Scientist: The target is a TetR family transcriptional regulator, and the binder is a nanobody directed at a mostly helical site with adjoining loops.

The target sequence is: MGRPPGFDKDKVIQAVERQFRRSGYAGTSVDDIAKAGGLGRGSLYAAFGDKSKLYLRTLGAYCDRNEAAWAAVLEGPDGTALERLHAYLVKSARVVHDDPDRLGCMVTGFVVEGVDHDPQASARVRQALMRIEGSLTGCVQAAQRHGDLDPEADATGISQLLMAINRGMEVLAKGGLDAVALQRVADQAFEGLPLTARARSQQASRPVVSDAS

The starting nanobody is: QVQLQESGGGLVMTGGSLRLSCAVSGRTVFINAMAWFRQAPGKEREFVSGMFLALGRTYSADSVKDRFTISRDKTKNTVYLQMNSLKPEDTAVYYCAAMDYDNGFYIDDPSGYNYWGQGTQVTVSS

Backbone model:
Amino acid sequence: MGRPPGFDKDKVIQAVERQFRRSGYAGTSVDDIAKAGGLGRGSLYAAFGDKSKLYLRTLGAYCDRNEAAWAAVLEGPDGTALERLHAYLVKSARVVHDDPDRLGCMVTGFVVEGVDHDPQASARVRQALMRIEGSLTGCVQAAQRHGDLDPEADATGISQLLMAINRGMEVLAKGGLDAVALQRVADQAFEGLPLTARARSQQASRPVVSDAS
Amino acid sequence: QVQLQESGGGLVMTGGSLRLSCAVSGRTVFINAMAWFRQAPGKEREFVSGMFLALGRTYSADSVKDRFTISRDKTKNTVYLQMNSLKPEDTAVYYCAAMDYDNGFYIDDPSGYNYWGQGTQVTVSS
């Protein structure tokens, strides 16, 4: 009797995650899940529980990866904070390269779907959004400490704006906006940051061609 | 894939200058930073100088910051290290490295670099 490990749980979770991202919670049947995971319904229930528990588990795994990926971009020394804020916007704009099937972000999809289901899923999503906002705020404050951003600017407000832009890009990408247009959004968002005069002059001062020495 | 090819190493007298080049090819659009590292015999690989490509800002180790300059020629996809006032302690194999956006933002940490050149020997004689 191949113990529950007769299949790769991680590969099953990944396949089911893609199905939930494609169709949402309400739009995904138990049969859809079984087909995506390559399992019979009995095996699926035995390994993972019902649809709600499986959704929560896949959402939790997605949130963990999403939080870790953004923390890797945003956390770091004060001296590179401006580069990390720029990278946040660039990576946000490159979602079409990272999600070629246009499945969308599971967190944003959860919020947009608005289905009233498991309170634990709602709490997990809110926690994920708060953690990413916190990482953004920390990065903005690091850029302020280093002298790249105006120290009097509202770090929380900037962070909330950047996160709103990131989520908007995810929605627009799912709706068909291409990589060139998304990069334009990222460029405009970065231009809107309250850079100090020092930071602006450092961007403009690179030699061209003659720097062959 | 991203490919890096160093050139410009060699033998030079103390006080002399060299310019190292790193030609970059392949899928360079996702490269976040490029840097030079060096490794002397019996020592660990150490950071020399690096640049975040999008904003063009540069960073150098304290030991070389007044003597070495990293620069970039966007039209040739080439990164340079200008080394002036060379000292015997600068003798090492010099490596060009590139970091993509997924690997963090610690410009001086070699573990964050995805792509490495083969290295070029710099020898500074007394």

Colleague: Every structure and outcome here reflects a computed view of the interface, not a laboratory measurement. Numbering is sequential along each chain, with no antibody scheme.

Scientist: Is mutating the binder's tyrosine 106 to phenylalanine, in CDR3, likely to strengthen binding?

Colleague: No, it probably weakens it. Tyr106 rests against target Pro77, and without its hydroxyl the binder cannot be placed reliably. That contact alone doesn't explain the loss.

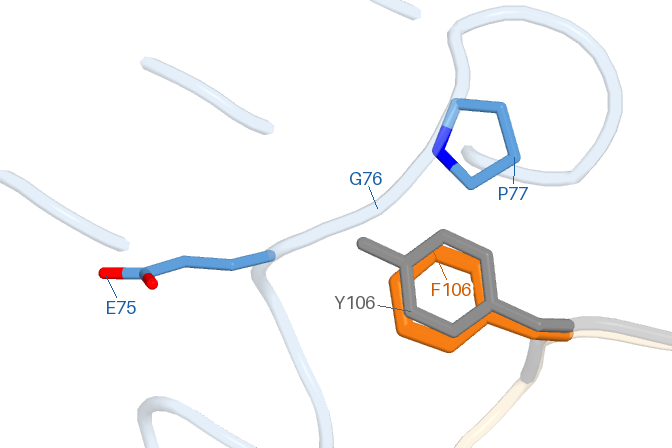
Tyrosine 106 to phenylalanine, overlaid on the baseline pose near target Pro77, with the old side chain gray, the new orange and target residues blue. The close-ups each come from a single predicted structure, whose polar contacts are dashed; the discussion ignores those that don't recur across predictions.

Scientist: Imagine changing only aspartate 102 to tyrosine, also in CDR3. How would affinity compare?

Colleague: Predicted affinity is far lower. Asp102 forms a salt bridge with target Lys91, which a neutral ring cannot replace, and the variant has no dependable pose.

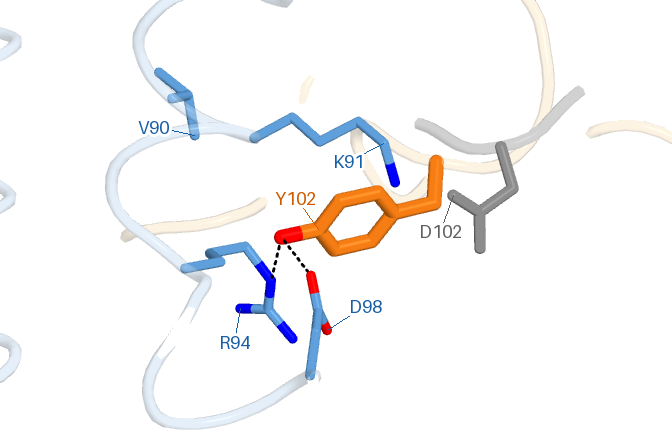
Aspartate 102 to tyrosine, near target Lys91, Arg94 and Asp98.

Scientist: Would you expect arginine 57 to glutamine, in CDR2, to help engagement?

Colleague: No, it should hinder it severely. Arg57 makes salt bridges with target Glu83 and Asp148, hydrogen-bonds to Gln202 and lies against Leu82. Shorter, uncharged glutamine presumably cannot sustain that network, and the binder's placement becomes uncertain.

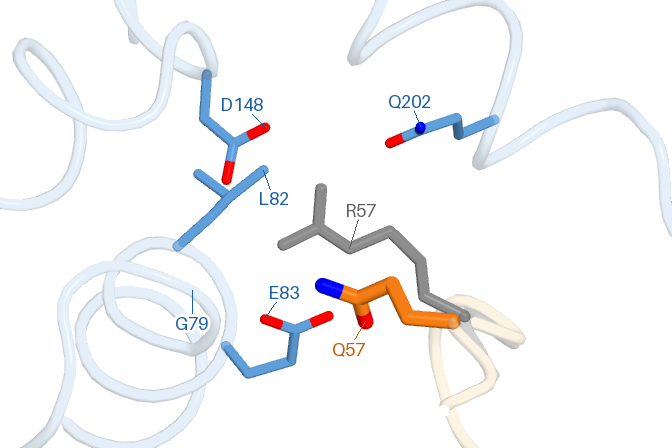
Arginine 57 to glutamine, overlaid on the baseline pose near target Glu83, Asp148 and Gln202.

Scientist: Is phenylalanine 105 to isoleucine, in CDR3, likely to gain or lose affinity?

Colleague: Likely to lose a great deal. The ring sits against target Val73, Arg84 and Ala87, while isoleucine yields no convincing arrangement. Branching near the backbone may suit this loop poorly.

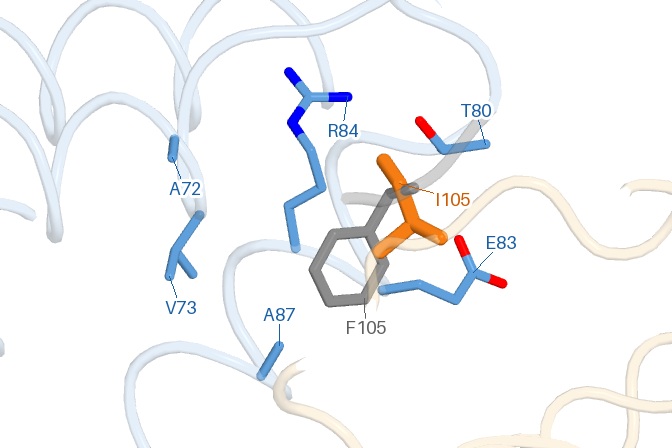
Phenylalanine 105 to isoleucine, near target Val73, Arg84 and Ala87.

Scientist: Is phenylalanine 30 to aspartate, in CDR1, likely to strengthen binding?

Colleague: Yes, likely. Phe30 only grazes target Arg94, whereas Asp30 forms a salt bridge with it, so complementary charge probably explains the gain. This variant becomes the baseline.

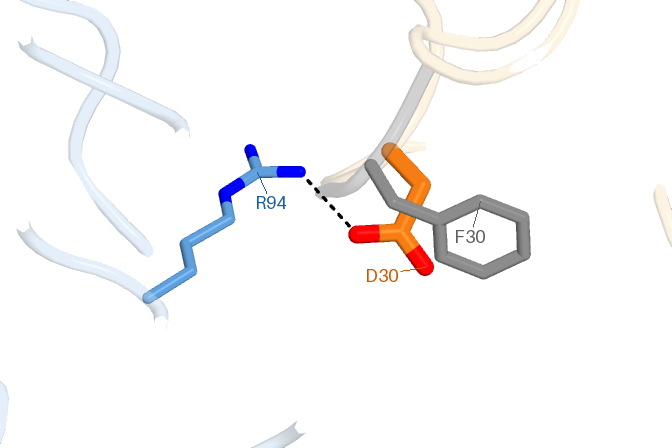
Phenylalanine 30 to aspartate, beside target Arg94.

Scientist: Picture that baseline with tyrosine 59 to leucine, in CDR2. How does affinity compare?

Colleague: It is predicted to be comparable. Tyr59 hydrogen-bonds to target Glu83 and the Gly79 backbone. Leucine makes no lasting contact and the pose shifts, so those bonds seem dispensable here. The baseline keeps tyrosine.

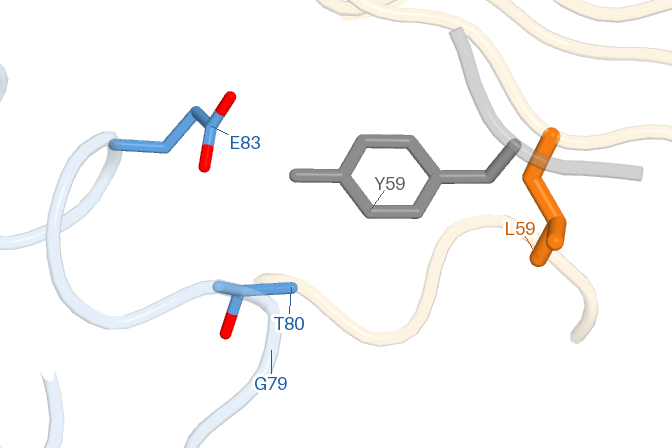
Tyrosine 59 to leucine, near target Gly79, Thr80 and Glu83.

Scientist: Should phenylalanine 52 to tryptophan, in CDR2, help the binder engage?

Colleague: No, it should hinder it greatly. Phe52 fits against target Thr80 and Glu83. With tryptophan no trustworthy pose emerges, perhaps because the double ring lacks room.

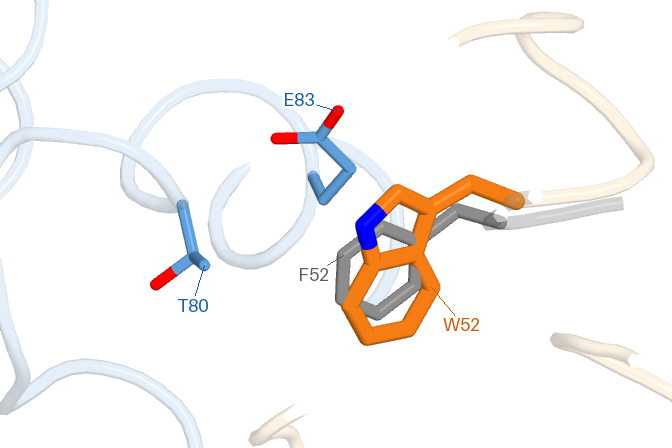
Phenylalanine 52 to tryptophan, beside target Thr80 and Glu83.

Scientist: Assess valine 29 to isoleucine, in CDR1. Gain or loss?

Colleague: Likely neither; affinity probably holds. Both residues merely brush target Arg94, so the extra carbon appears to add nothing. Valine stays.

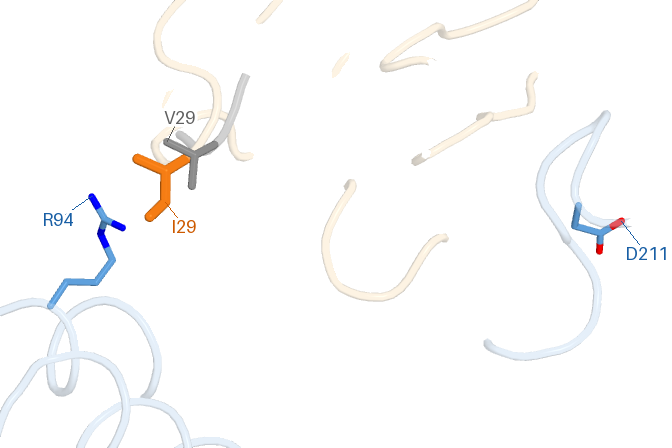
Valine 29 to isoleucine, with target Arg94 and Asp211.

Scientist: Is tyrosine 106 to lysine likely to tighten binding?

Colleague: No, it is probably neutral, and isn't kept. Lysine gives up the contact with target Pro77 and finds no stable partner. The ring therefore seems optional, which leaves phenylalanine's loss unexplained.

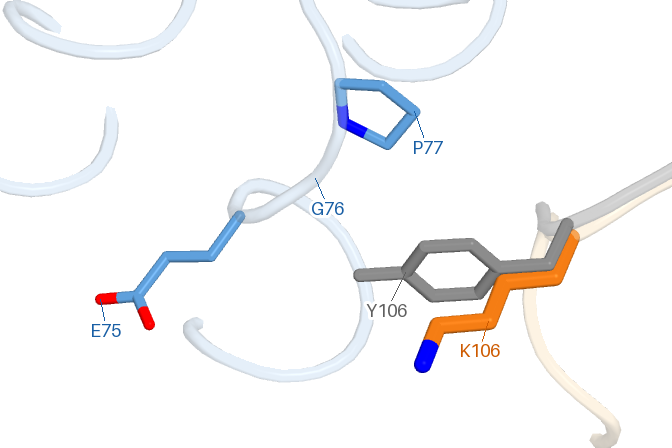
Tyrosine 106 to lysine, near target Glu75, Gly76 and Pro77.

Scientist: Suppose the only mutation is phenylalanine 52 to histidine. What happens to affinity?

Colleague: It is expected to fall sharply, and the complex cannot be modelled with confidence. A smaller, more polar ring may not reproduce phenylalanine's packing against target Thr80 and Glu83.

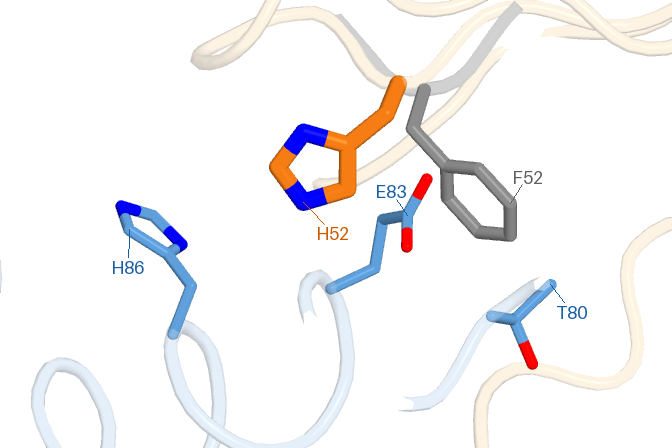
Phenylalanine 52 to histidine, near target Thr80, Glu83 and His86.

Scientist: Would leucine 55 to phenylalanine, in CDR2, help engagement?

Colleague: No, it should hurt considerably. Leu55 nestles among target Leu82, Glu83, His86 and Phe190, with a backbone hydrogen bond to Ala204. Phenylalanine loses Leu82 and that bond, and the pose shifts, suggesting excess bulk. Binder Arg57 also leaves target Leu82 and ends up near the like-charged target Arg198.

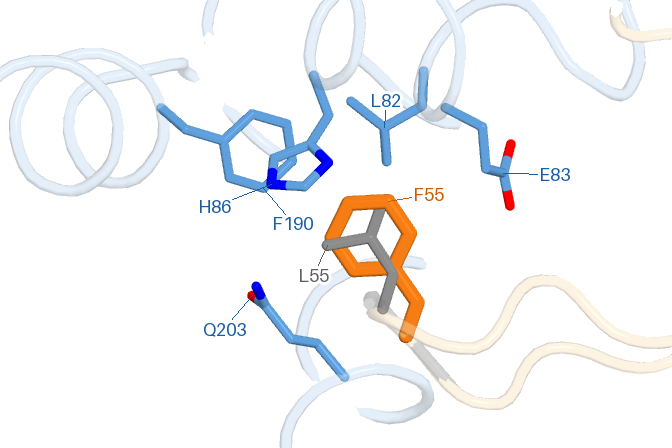
Leucine 55 to phenylalanine, among target Leu82, His86 and Phe190.

Scientist: Does leucine 55 to isoleucine stand to gain or lose affinity?

Colleague: It likely loses heavily. Isoleucine keeps the same packing partners but drops the backbone bond to target Ala204, while binder Arg57 trades its hydrogen bond to target Gln202 for one to the Gly79 backbone. Shape apparently matters even at equal size.

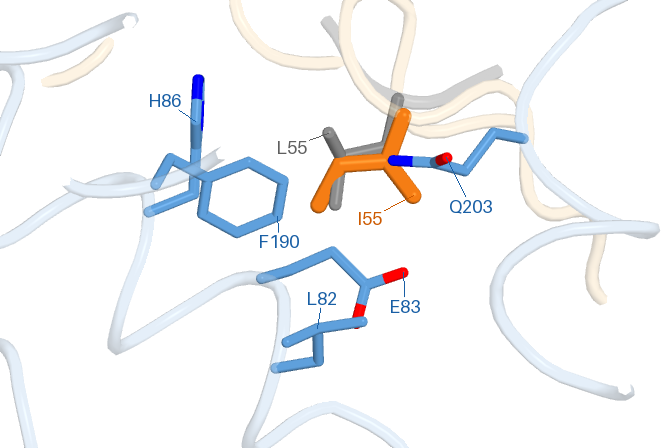
Leucine 55 to isoleucine, among target Leu82, His86 and Phe190.

Scientist: Is tyrosine 59 to lysine likely to strengthen binding?

Colleague: No, it probably weakens it. The hydrogen bonds to target Gly79 and Glu83 disappear, and lysine forms no persistent salt bridge in exchange. Leucine loses those bonds without penalty, so the cost may come from placing a positive charge near binder Arg57.

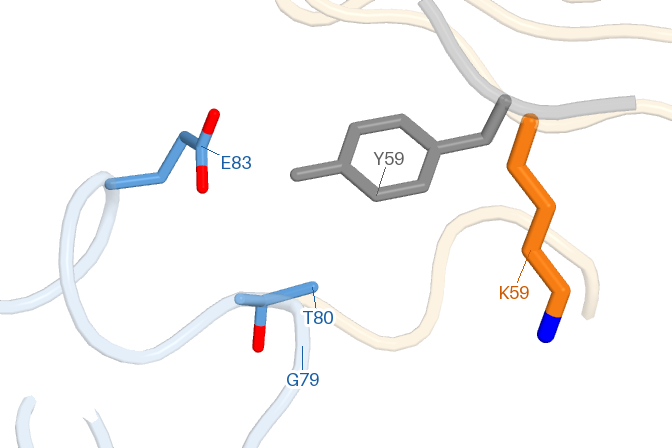
Tyrosine 59 to lysine, near target Gly79, Thr80 and Glu83.

Scientist: Imagine the baseline with arginine 57 to tyrosine. How would it compare?

Colleague: Its computed affinity is much lower, with no reliable pose. Tyrosine can hydrogen-bond, but it lacks the charge to pair with target Glu83 and Asp148, a plausible cause.

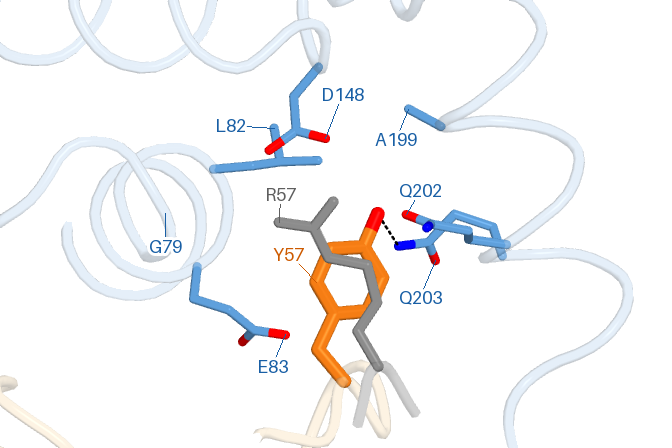
Arginine 57 to tyrosine, near target Glu83, Asp148 and Gln202.

Scientist: Would you expect arginine 57 to tryptophan to help?

Colleague: No, it should strongly hinder engagement, and placement is again uncertain. Glutamine, tyrosine and tryptophan all remove the salt bridges, suggesting that neither polarity nor bulk substitutes for charge at this acidic patch.

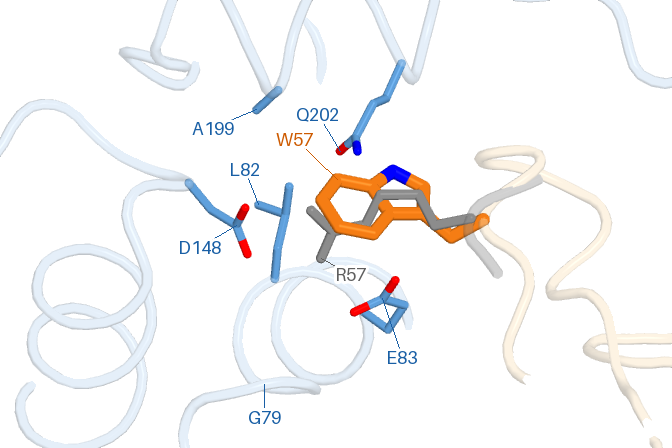
Arginine 57 to tryptophan, near target Leu82, Glu83 and Asp148.

Scientist: How do you assess phenylalanine 52 to tyrosine?

Colleague: It is likely to lose affinity. The ring still meets target Thr80 and Glu83, but binder Leu55 loses target Leu82, and binder Phe105 loses target Glu83. The hydroxyl may disturb the surrounding fit.

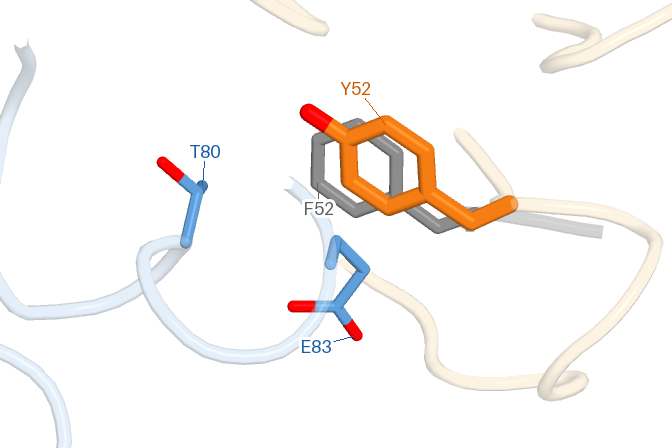
Phenylalanine 52 to tyrosine, beside target Thr80 and Glu83.

Scientist: Is phenylalanine 105 to glycine likely to strengthen binding?

Colleague: Yes, likely, and this step sets a new baseline. The ring's contacts with target Val73, Glu83, Arg84 and Ala87 go, but glycine's backbone hydrogen-bonds to target Thr80. Binder Tyr106 gains target Glu75, though binder Leu55 loses target His86. Glycine may let the loop settle in a way that phenylalanine and isoleucine don't allow.

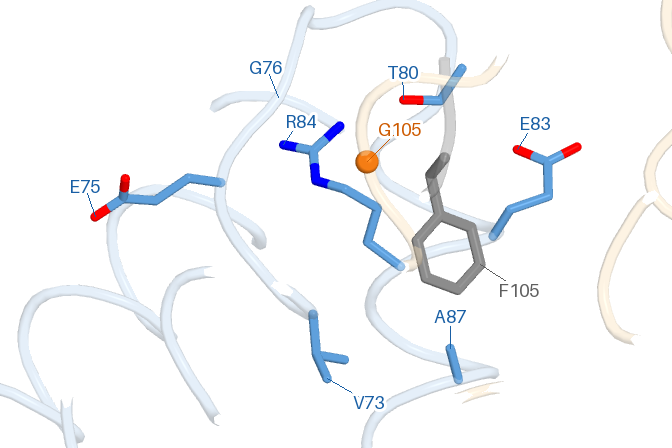
Phenylalanine 105 to glycine, near target Val73, Thr80 and Arg84.

Scientist: With Gly105 in the binder, imagine phenylalanine 52 to tyrosine again. How does affinity compare?

Colleague: It is predicted to be far below the new baseline's. Either ring lies against target Thr80 and Glu83, so the contacts don't account for the drop.

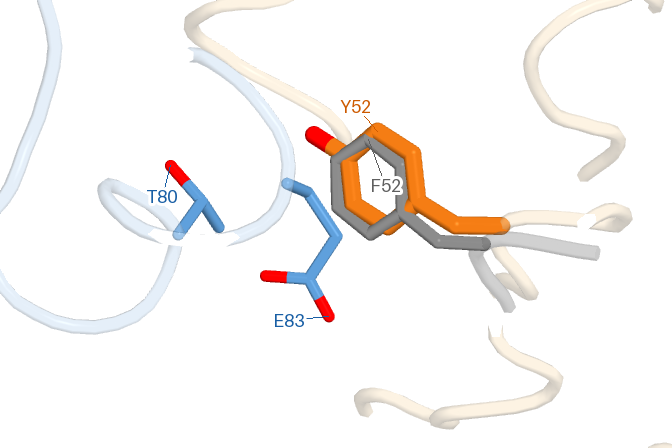
Phenylalanine 52 to tyrosine, with target Thr80 and Glu83.

Scientist: Which design is best overall?

Colleague: The one combining phenylalanine 30 to aspartate with phenylalanine 105 to glycine. It is predicted to bind far better than the start, with moderate confidence in its interface.

Its sequence is: QVQLQESGGGLVMTGGSLRLSCAVSGRTVDINAMAWFRQAPGKEREFVSGMFLALGRTYSADSVKDRFTISRDKTKNTVYLQMNSLKPEDTAVYYCAAMDYDNGGYIDDPSGYNYWGQGTQVTVSS

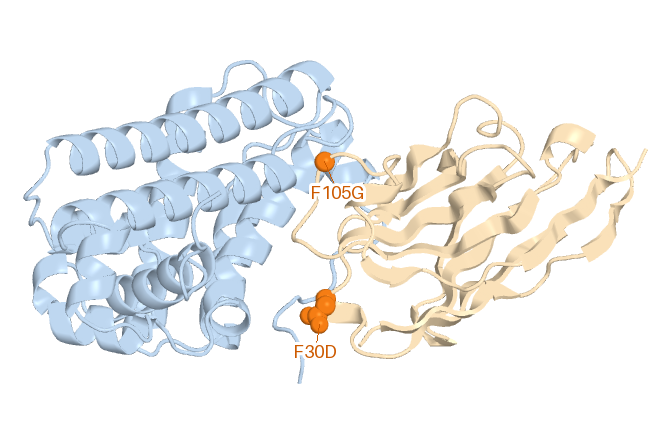
The final complex, with the target pale blue, the binder pale orange and the mutated positions as orange spheres.

Scientist: What does this target want from a binder?

Colleague: The predictions favor matched charges: binder Arg57 against target Glu83 and Asp148, and binder Asp30 and Asp102 against target Arg94 and Lys91, respectively. They also favor precisely shaped hydrophobic residues in CDR2, with Phe52 against target Thr80 and Glu83, and Leu55 against target Leu82 and Phe190. In CDR3 they prefer Gly105, whose backbone reaches target Thr80.

The binder tolerates isoleucine at 29, leucine at 59 and lysine at 106, without predicted gain. The predictions argue against removing the charge at 57 or 102, altering the ring at 52, enlarging or rebranching Leu55, and placing lysine at 59, isoleucine at 105 or phenylalanine at 106.